# Substitutions in an antibody against a Rad60/SUMO-like domain

Target, the Rad60/SUMO-like domain-containing protein from Pentapetalae: MVRAVEESVRKDLDAALQSSPKSVAKEPVEPPPSDREKLVISIQDKDGLKQFRVYMDDKFERLFKMYADRIKVDTKNLVFCFDGDKINPAATPNSLEMEENDIIEVHVKST

Starting antibody Fv (heavy chain H: and light chain L:, each numbered sequentially): VH: QVQLKQSDAELVKPGASVKISCKASGYTFTKFRIHWVKQKPEQGLDWIGYIRIDNGRTKYNEKFKDKVTLTADKSSSTASMHLNSLTSEDSAVYFCKRNEFDEIYWGQGTTLTVSS VL: DILMTQSHKFMSTSVGDRVSITCKASQDISDFLAWYQQKPGRSPKVLIYSATSRHTGVPDRFTGSGSGTDFTLTISNVQSEDLTDYFCQQSFELPWTFGVGTKLELK

Here is the predicted structure of the unmutated complex.
């Protein structure tokens, strides 16, 4: 009984916030904080730019593997750089403070 | 011919502020971030922080965040490090540094001496 | 912070010898390691990047090896101009950290 009343009150509060007639289209309605933000970044190699949509909190190791698989090269033979600095695969777009359309440069290691 | 030319040596009093500059040439200044490094004899090197030239964003080593402010001027291709509230512990050689994959460029260093 | 340890502050050698300078990281840094040479009063000069890749123009007698936590700079056929300071730097995570250096001296 008490749980149903508390849940009902919470739903009414959420509905009130949702139904506010403020010009919220210009101001974002605060959604649940569970949405993961994505970013479009480019990987540039000698053949051009390749774009990827990635989560801001995903480690680069996933992106680098996807890229390496796409061009059929072992990631061990590649070096990825952002603003000239080699990227740690355990880093994330968040930790590097990347912005939309930032470019990662990829290079082949000398042997 | 990438070059990072730093400002001349400074002799300053405790409590003062100083600006150390790093003028870049031979490349597109906005394409690469500038790092700063402190070197004291026998204590080695400390990474101070960087500035992204394209957007002005900075990242600081926690031990320097209250001491240092990094800026850049795109029109003169110059990155600058501002040090405040100087003490004798700030006496060191300071380097600016820029990486590009397999190329690593250092400025010539700027000696700061803080003395009464 | 990742601690970079060079166990020997000084090493003695002779011209023509082979010497190895070591650097140990306090955690796995993969191949995110560079070796620098620094002469007195000058800025550092990169010798090796990515643990094993020789920078352009660096003589073949300089070789980098290792991965993870244990790294070695080997100088074969030591020349008189090689008798100076060497230090490592990790670039795996911020803050970037440096070994305190090893000074190579004439025996």
């Amino acid at each position: 009984m008490v749980r149903a009343v508390e849940e009902s009150v919470r739903k009414d509060l959420d509905a009130a916030l949702q139904s506010s007639p403020k010009s919220v289209a210009k101001e974002p309605v605060e959604p649940p904080p569970s949405d993961r933000e994505k970013l479009v970044i480019s990987i540039q190699d000698k053949d051009g730019l390749k774009q990827f949509r990635v989560y801001m909190d995903d480690k680069f190791e996933r992106l680098f593997k996807m890229y390496a698989d796409r061009i059929k090269v072992d990631t061990k033979n590649l070096v990825f750089c952002f603003d000239g600095d080699k990227i740690n695969p355990a880093a994330t777009p968040n930790s590097l403070e990347m912005e939309e359309n930032d470019i990662i440069e990829v290079h082949v290691k000398s042997t | 011919q990438v070059q990072l030319k730093q400002s001349d040596a400074e002799l300053v009093k405790p409590g003062a502020s100083v600006k150390i500059s790093c003028k870049a040439s031979g490349y597109t200044f906005t394409k690469f971030r500038i790092h700063w490094v402190k070197q004291k004899p026998e204590q080695g090197l400390d990474w101070i922080g960087y500035i992204r030239i394209d957007n002005g964003r900075t990242k600081y080593n926690e031990k320097f965040k209250d001491k240092v402010t990094l800026t850049a001027d795109k029109s003169s291709s110059t990155a600058s490090m501002h040090l405040n509230s100087l003490t004798s512990e700030d006496s060191a050689v300071y380097f600016c540094k820029r990486n590009e994959f397999d190329e690593i460029y250092w400025g010539q260093g700027t000696t700061l001496t803080v003395s009464s | 912070d990742i601690l970079m340890t060079q166990s020997h502050k000084f090493m003695s050698t002779s011209v023509g010898d082979r010497v190895s300078i070591t650097c140990k990281a306090s955690q796995d840094i993969s191949d995110f390691l560079a070796w620098y040479q620094q002469k007195p009063g000058r800025s550092p000069k990169v010798l090796i990047y990515s643990a094993t890749s020789r920078h352009t123009g660096v003589p073949d007698r300089f070789t980098g090896s290792g991965s993870g936590t244990d790294f070695t700079l080997t100088i074969s056929n030591v020349q008189s101009e090689d008798l100076t300071d060497y230090f490592c730097q990790q670039s795996f995570e911020l803050p970037w950290t440096f070994g305190v250096g090893t000074k190579l001296e004439l025996k």

All structures and outcomes here are computed, not measured, and come from assessing the binding interface in predicted complexes.

## Round 1

What does H:R33L/L:D31Y, in CDR-H1 and CDR-L1, do to the starting design?

Result: Predicted binding is far weaker. H:Arg33 originally forms salt bridges with target Asp83 and Asp85, and L:Asp31 with target Lys86 and Lys109. The variant cannot be placed reliably on the target. Removing complementary charges is the likely cause, though either substitution could be responsible.

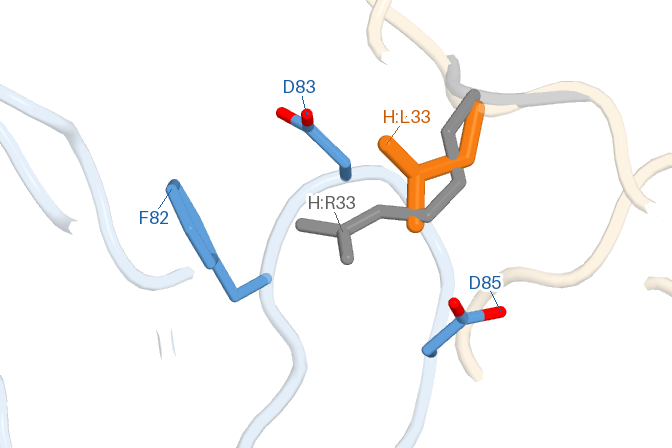
H:R33L overlaid on the earlier pose near target Phe82, Asp83 and Asp85, with the old side chain gray, the new one orange and target residues blue. Only one of the repeated predictions is pictured each time, with dashes for its possible hydrogen bonds; only those that persist from model to model count as bonds in the text.

## Round 2

How do the neighboring CDR-H1 substitutions H:F32Y/H:R33Q fare?

Result: The calculation strongly disfavors them and finds no dependable binding geometry. In the starting design, H:Phe32 rests against target Gly84, between the aspartates that H:Arg33 engages. Glutamine can donate hydrogen bonds but is neutral, so polarity alone may not satisfy this acidic loop.

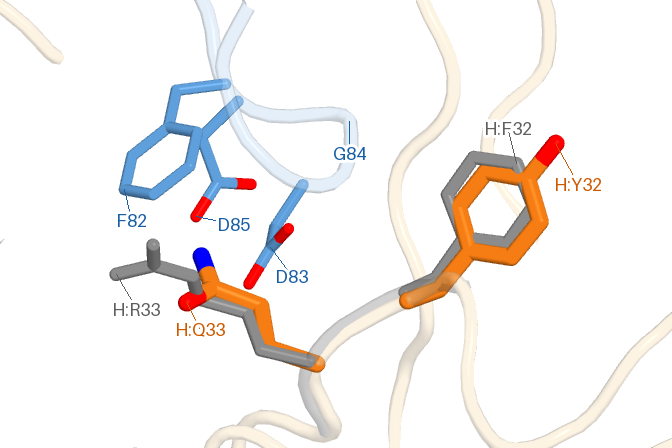
H:F32Y/H:R33Q overlaid on the earlier pose, beside target Phe82, Asp83, Gly84 and Asp85.

## Round 3

What follows from H:R33Y/H:F101L, which adds an aromatic ring to CDR-H1 and removes one from CDR-H3?

Result: The pair is predicted to destabilize the complex greatly, leaving its arrangement uncertain. Tyrosine cannot reproduce the salt bridges of H:Arg33, and leucine lacks the flat ring that H:Phe101 lays against target Val79, Cys81 and His107. Both losses may contribute.

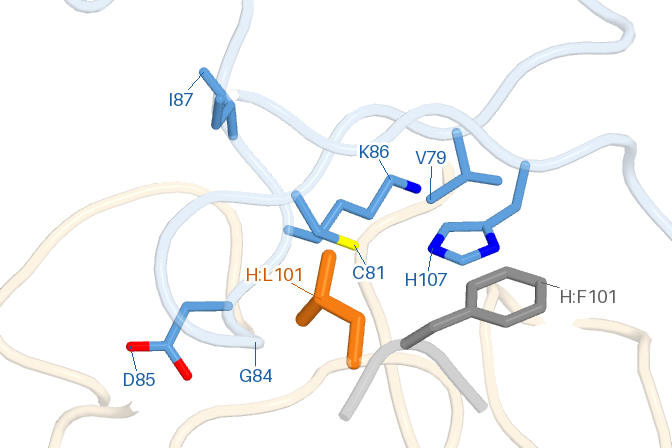
H:F101L overlaid on the earlier pose, with target residues including Val79, Cys81 and His107.

## Round 4

How does the complex respond to H:T58I/L:F32N, in CDR-H2 and CDR-L1?

Result: The modelled interaction gets much weaker, and no trustworthy pose emerges. H:Thr58 only grazes target Glu97, whereas L:Phe32 covers the target loop from Lys86 through Pro89. Trading that broad ring for a small amide is the more plausible cause, although it is not tested alone.

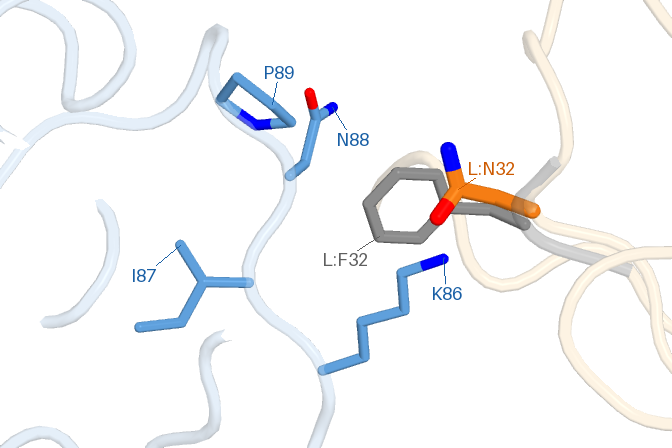
L:F32N overlaid on the earlier pose, beside target Lys86, Ile87, Asn88 and Pro89.

## Round 5

What happens when L:F32H/L:F92S replaces phenylalanines in CDR-L1 and CDR-L3?

Result: Predicted binding is weaker. L:His32 still meets target Lys86 and Asn88 but gives up Ile87 and Pro89. L:Ser92 keeps the backbone hydrogen bond to target Asn88 and exchanges packing for another hydrogen bond. Nearby, L:Asp31 loses its salt bridge to target Lys109. The added polar contact apparently cannot repay these losses.

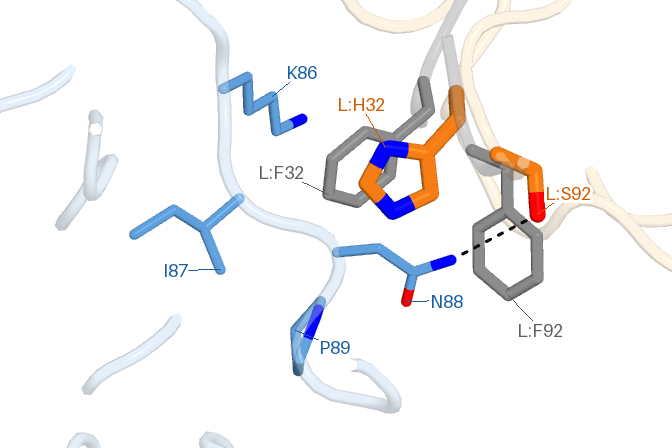
L:F32H/L:F92S with target Lys86, Ile87, Asn88 and Pro89.

## Round 6

What is the effect of H:F32Y/H:R33K in CDR-H1?

Result: The calculation favors the pair, and this variant becomes the working design. H:Tyr32 lies against target Gly84 as phenylalanine did. H:Lys33 retains the salt bridge to target Asp85 and loses the one to Asp83, but it packs against Phe82 and Asp83, hydrogen-bonds to the Phe82 backbone, and pairs its own backbone with that of Asp83.

Round 2 differs only in having glutamine here, so lysine is clearly preferred to glutamine, probably for its charge. The gain over the start, however, could come from either substitution.

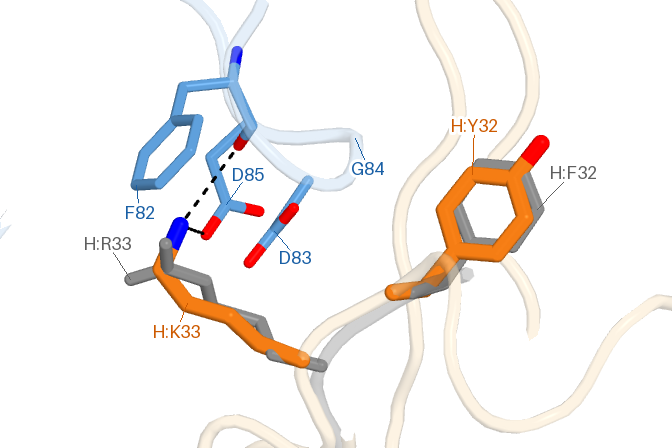
H:F32Y/H:R33K with target Phe82, Asp83, Gly84 and Asp85.

## Round 7

How does H:K31R/L:F92P, in CDR-H1 and CDR-L3, compare with the new working design?

Result: It is predicted to destabilize the complex. H:Arg31 preserves the salt bridge that lysine makes with target Glu105. L:Pro92 still touches target Asn88, but the backbone hydrogen bond is gone. Proline restricts the backbone and has no amide hydrogen, which makes it the likelier cause.

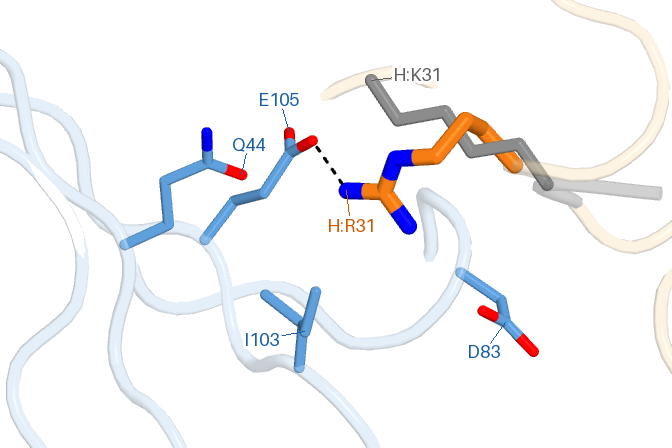
H:K31R with target Gln44, Asp83, Ile103 and Glu105.

## Round 8

What if H:K33N/L:S50K removes a lysine from CDR-H1 and adds one to CDR-L2?

Result: Predicted binding is far weaker, with no reliable placement of the antibody. Asparagine cannot replace the salt bridge from H:Lys33 to target Asp85. L:Ser50 hydrogen-bonds to target Lys86 in the working design, so a lysine there may also bring like charges together.

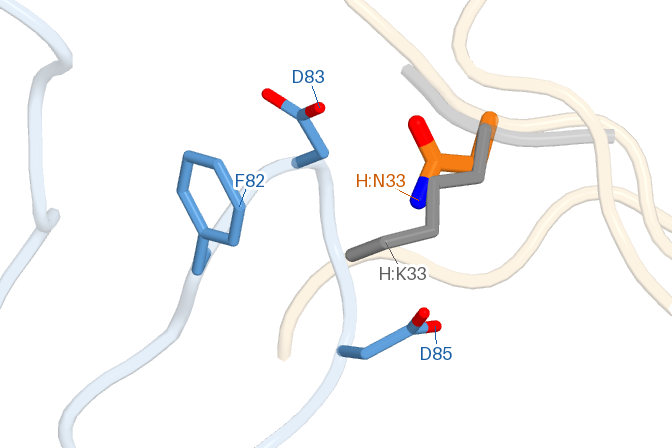
H:K33N overlaid on the earlier pose, near target Phe82, Asp83 and Asp85.

## Round 9

What does the single CDR-H3 substitution H:N99R do?

Result: The modelled interaction gets much weaker. H:Asn99 hydrogen-bonds to target Asp85, while arginine only brushes Asp83, Gly84 and Asp85. The antibody shifts, and H:Lys33 loses its backbone bond to target Asp83. Although its charge suits the loop, arginine seems too large for this position.

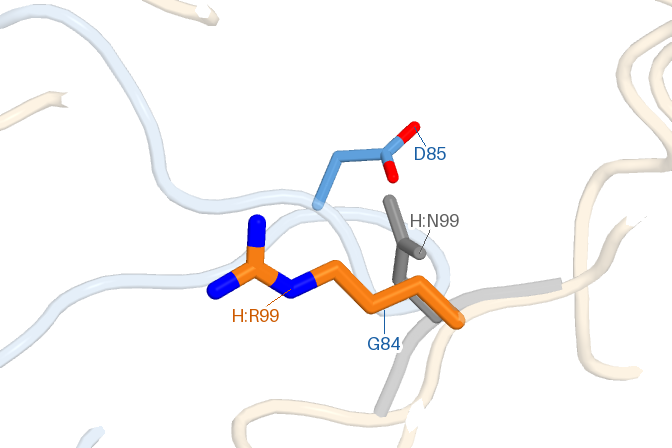
H:N99R with target Gly84 and Asp85.

## Round 10

How does H:F101M, a flexible side chain in place of a CDR-H3 ring, fare?

Result: It is disfavored by the calculation. Methionine reaches target Val79, Cys81 and His107 just as phenylalanine does, and even restores a backbone hydrogen bond to Gly84 that the working design has lost since the start. The contacts do not explain the decline; a rigid ring may simply fit better.

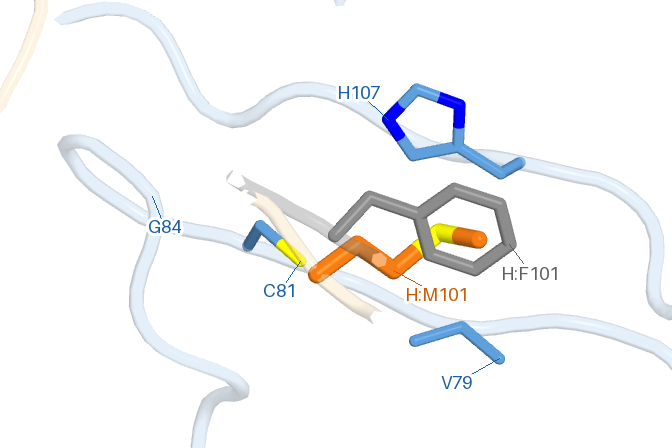
H:F101M with target Val79, Cys81, Gly84 and His107.

## Round 11

What about H:F101Y, which adds a hydroxyl to the same ring?

Result: Predicted binding is stronger, and H:Tyr101 joins the working design. It stays against Val79 and His107 on the target's strands but no longer packs against Cys81. No new contact accounts for the gain, though a ring with a polar tip may suit this partly polar surface.

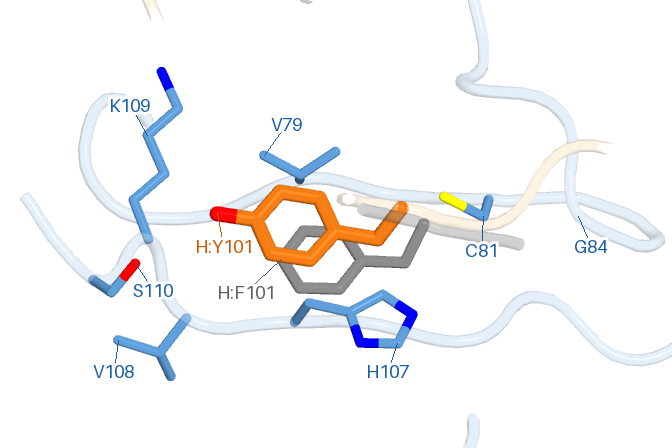
H:F101Y with target residues including Val79, Cys81, His107 and Ser110.

## Round 12

What comes of H:Y50Q/H:D54W, both in CDR-H2?

Result: The pair is predicted to stabilize the complex and is carried forward. Neither new side chain makes much contact. H:Tyr50 skims target Leu96 and Glu97, and its replacement skims Asp85. H:Trp54 only grazes target Glu99, but it replaces an aspartate that sits close to the like-charged target Asp102.

Elsewhere, H:Lys59 gains a hydrogen bond to the backbone of target Ser95 and packs against Glu97, while H:Arg57 loses its salt bridge to target Glu99. Reduced repulsion and a resettled loop may explain the gain, which cannot be assigned to either substitution alone.

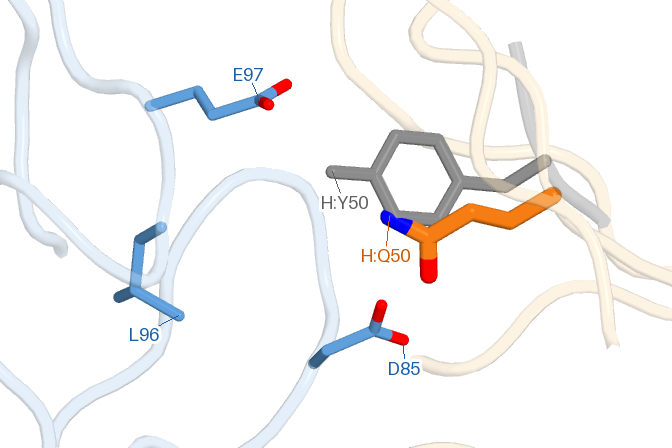
H:Y50Q with target Asp85, Leu96 and Glu97.

## Round 13

How does H:K33R/H:N99Y, restoring the CDR-H1 arginine alongside a new CDR-H3 tyrosine, perform?

Result: The calculation strongly disfavors it. H:Arg33 forms a salt bridge with target Asp83 and bonds to the Leu96 backbone, but lacks lysine's bridge to Asp85. H:Tyr99 loses asparagine's hydrogen bond to that same aspartate and hardly engages the loop. Packing also disappears between H:Tyr32 and target Asp83, and between H:Lys59 and target Glu97. As in round 9, bulk at H:99 is a plausible cause.

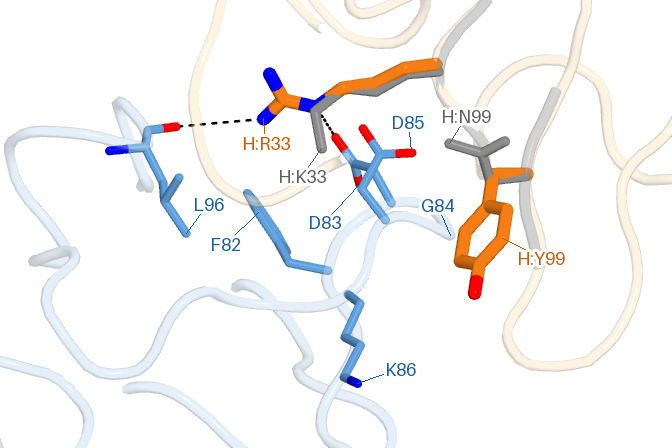
H:K33R/H:N99Y with target Phe82 through Lys86, and Leu96.

## Round 14

What is the outcome of H:N99H/L:W96N, in CDR-H3 and CDR-L3?

Result: The modelled interaction gets weaker. H:His99 maintains the hydrogen bond to target Asp85. L:Trp96 packs against that aspartate, whereas the smaller L:Asn96 makes no consistent target contact. The missing indole ring is the visible loss, though histidine may carry a cost too.

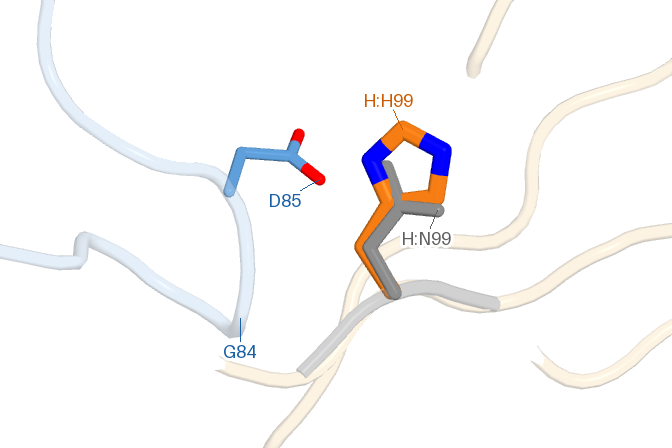
H:N99H with target Gly84 and Asp85.

## Round 15

What happens when H:R57H/H:Y101E makes CDR-H2 and CDR-H3 more negative?

Result: Predicted binding is weaker. H:Arg57 forms a salt bridge with target Glu97 in the working design, while histidine only brushes Glu97 and Glu99. H:Glu101 still lies against target Val79 and His107. L:Tyr49 gains a hydrogen bond to target Ser110, but H:Glu100 now approaches target Glu105. Poorer charge matching and the lost ring may both matter.

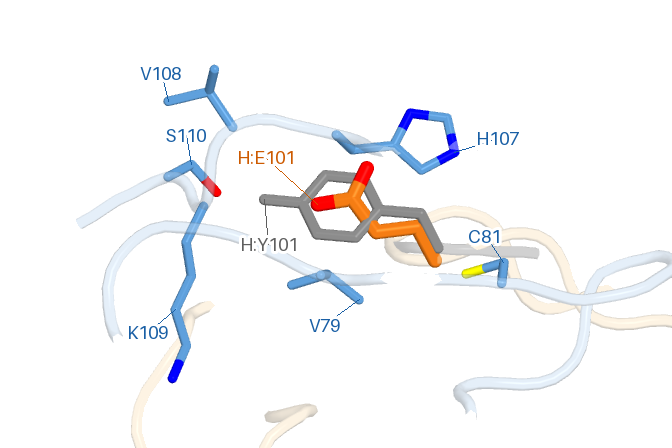
H:Y101E with target Val79, Cys81 and His107 through Ser110.

## Round 16

How does H:Y101L fare on its own in CDR-H3?

Result: Leucine is predicted to destabilize the complex. Like tyrosine, it contacts target Val79 and His107, so the partners alone offer no explanation. Together with methionine in round 10, this suggests that the site rewards an aromatic shape beyond simple hydrophobicity.

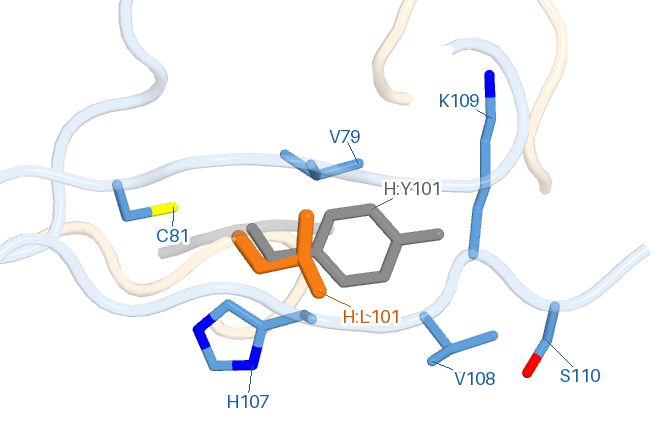
H:Y101L with target Val79, Cys81 and His107 through Ser110.

## Round 17

What if H:R57A/H:Y101R removes an arginine from CDR-H2 and places one in CDR-H3?

Result: The modelled interaction gets far weaker. H:Ala57 loses the salt bridge to target Glu97 and scarcely reaches it. H:Arg101 keeps contact with target His107 and gains a backbone hydrogen bond to Gly84, but no longer packs against Val79. The lost charge pair and nonpolar packing probably outweigh that bond, in unknown proportions.

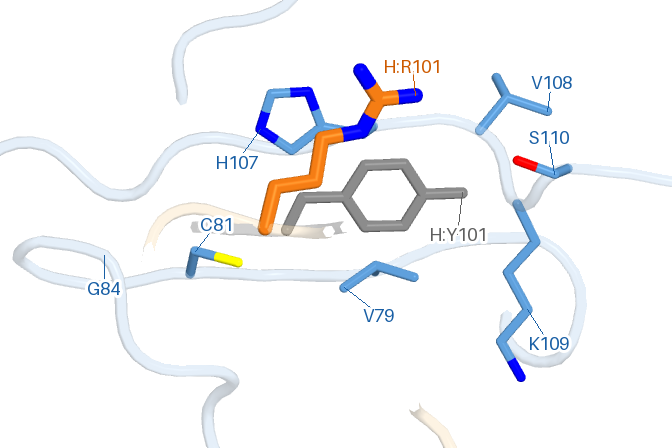
H:Y101R with target residues including Val79, Gly84 and His107.

## The final design

The best design is the working design from round 12, carrying H:F32Y/H:R33K/H:Y50Q/H:D54W/H:F101Y. Its predicted binding is far stronger than that of the start, and its interface is modelled with confidence.

Final sequences: VH: QVQLKQSDAELVKPGASVKISCKASGYTFTKYKIHWVKQKPEQGLDWIGQIRIWNGRTKYNEKFKDKVTLTADKSSSTASMHLNSLTSEDSAVYFCKRNEYDEIYWGQGTTLTVSS VL: DILMTQSHKFMSTSVGDRVSITCKASQDISDFLAWYQQKPGRSPKVLIYSATSRHTGVPDRFTGSGSGTDFTLTISNVQSEDLTDYFCQQSFELPWTFGVGTKLELK

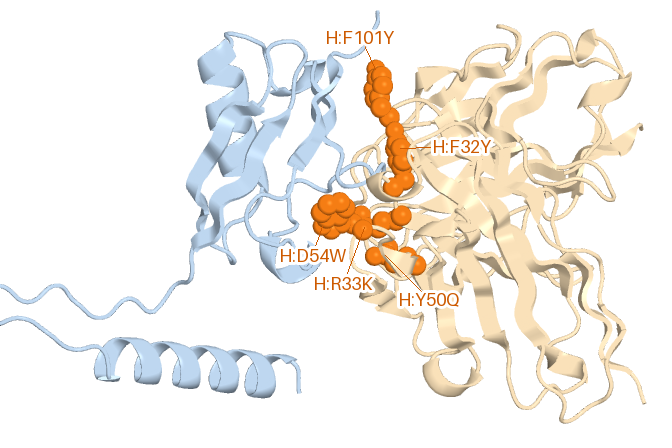
The whole final complex, with the target pale blue, the binder pale orange and the side chains that differ from the start as orange spheres.

## What this target wants from a binder

The predictions favor a close fit around the target's acidic Asp83–Asp85 loop. Target Asp85 receives a positive charge from H:Lys33, hydrogen bonds from H:His35 and the compact H:Asn99, and packing from L:Trp96, while H:Tyr32 covers target Asp83 and Gly84. Further positive side chains meet the surrounding acids: H:Lys31 pairs with target Glu105, H:Arg52 with Asp83 and Asp102, and H:Arg57 with Glu97. The target's basic Lys86 and Lys109 are matched by L:Asp31, with the small, polar L:Ser50 also bonding to Lys86.

Aromatic rings are favored on either side. The clearest case is H:101, against target Val79 and His107, where single substitutions put tyrosine above phenylalanine and leucine, and phenylalanine above methionine. Paired substitutions also support keeping L:Phe32 and L:Phe92 around target Asn88.

The calculation argues directly against arginine at H:99. With less certainty, because the changes come in pairs, it argues against tyrosine there, neutral residues at H:33 or H:57, an acid at H:54, charged residues at H:101 and proline at L:92. In these models, an extra hydrogen bond does not make up for losing a well-placed ring.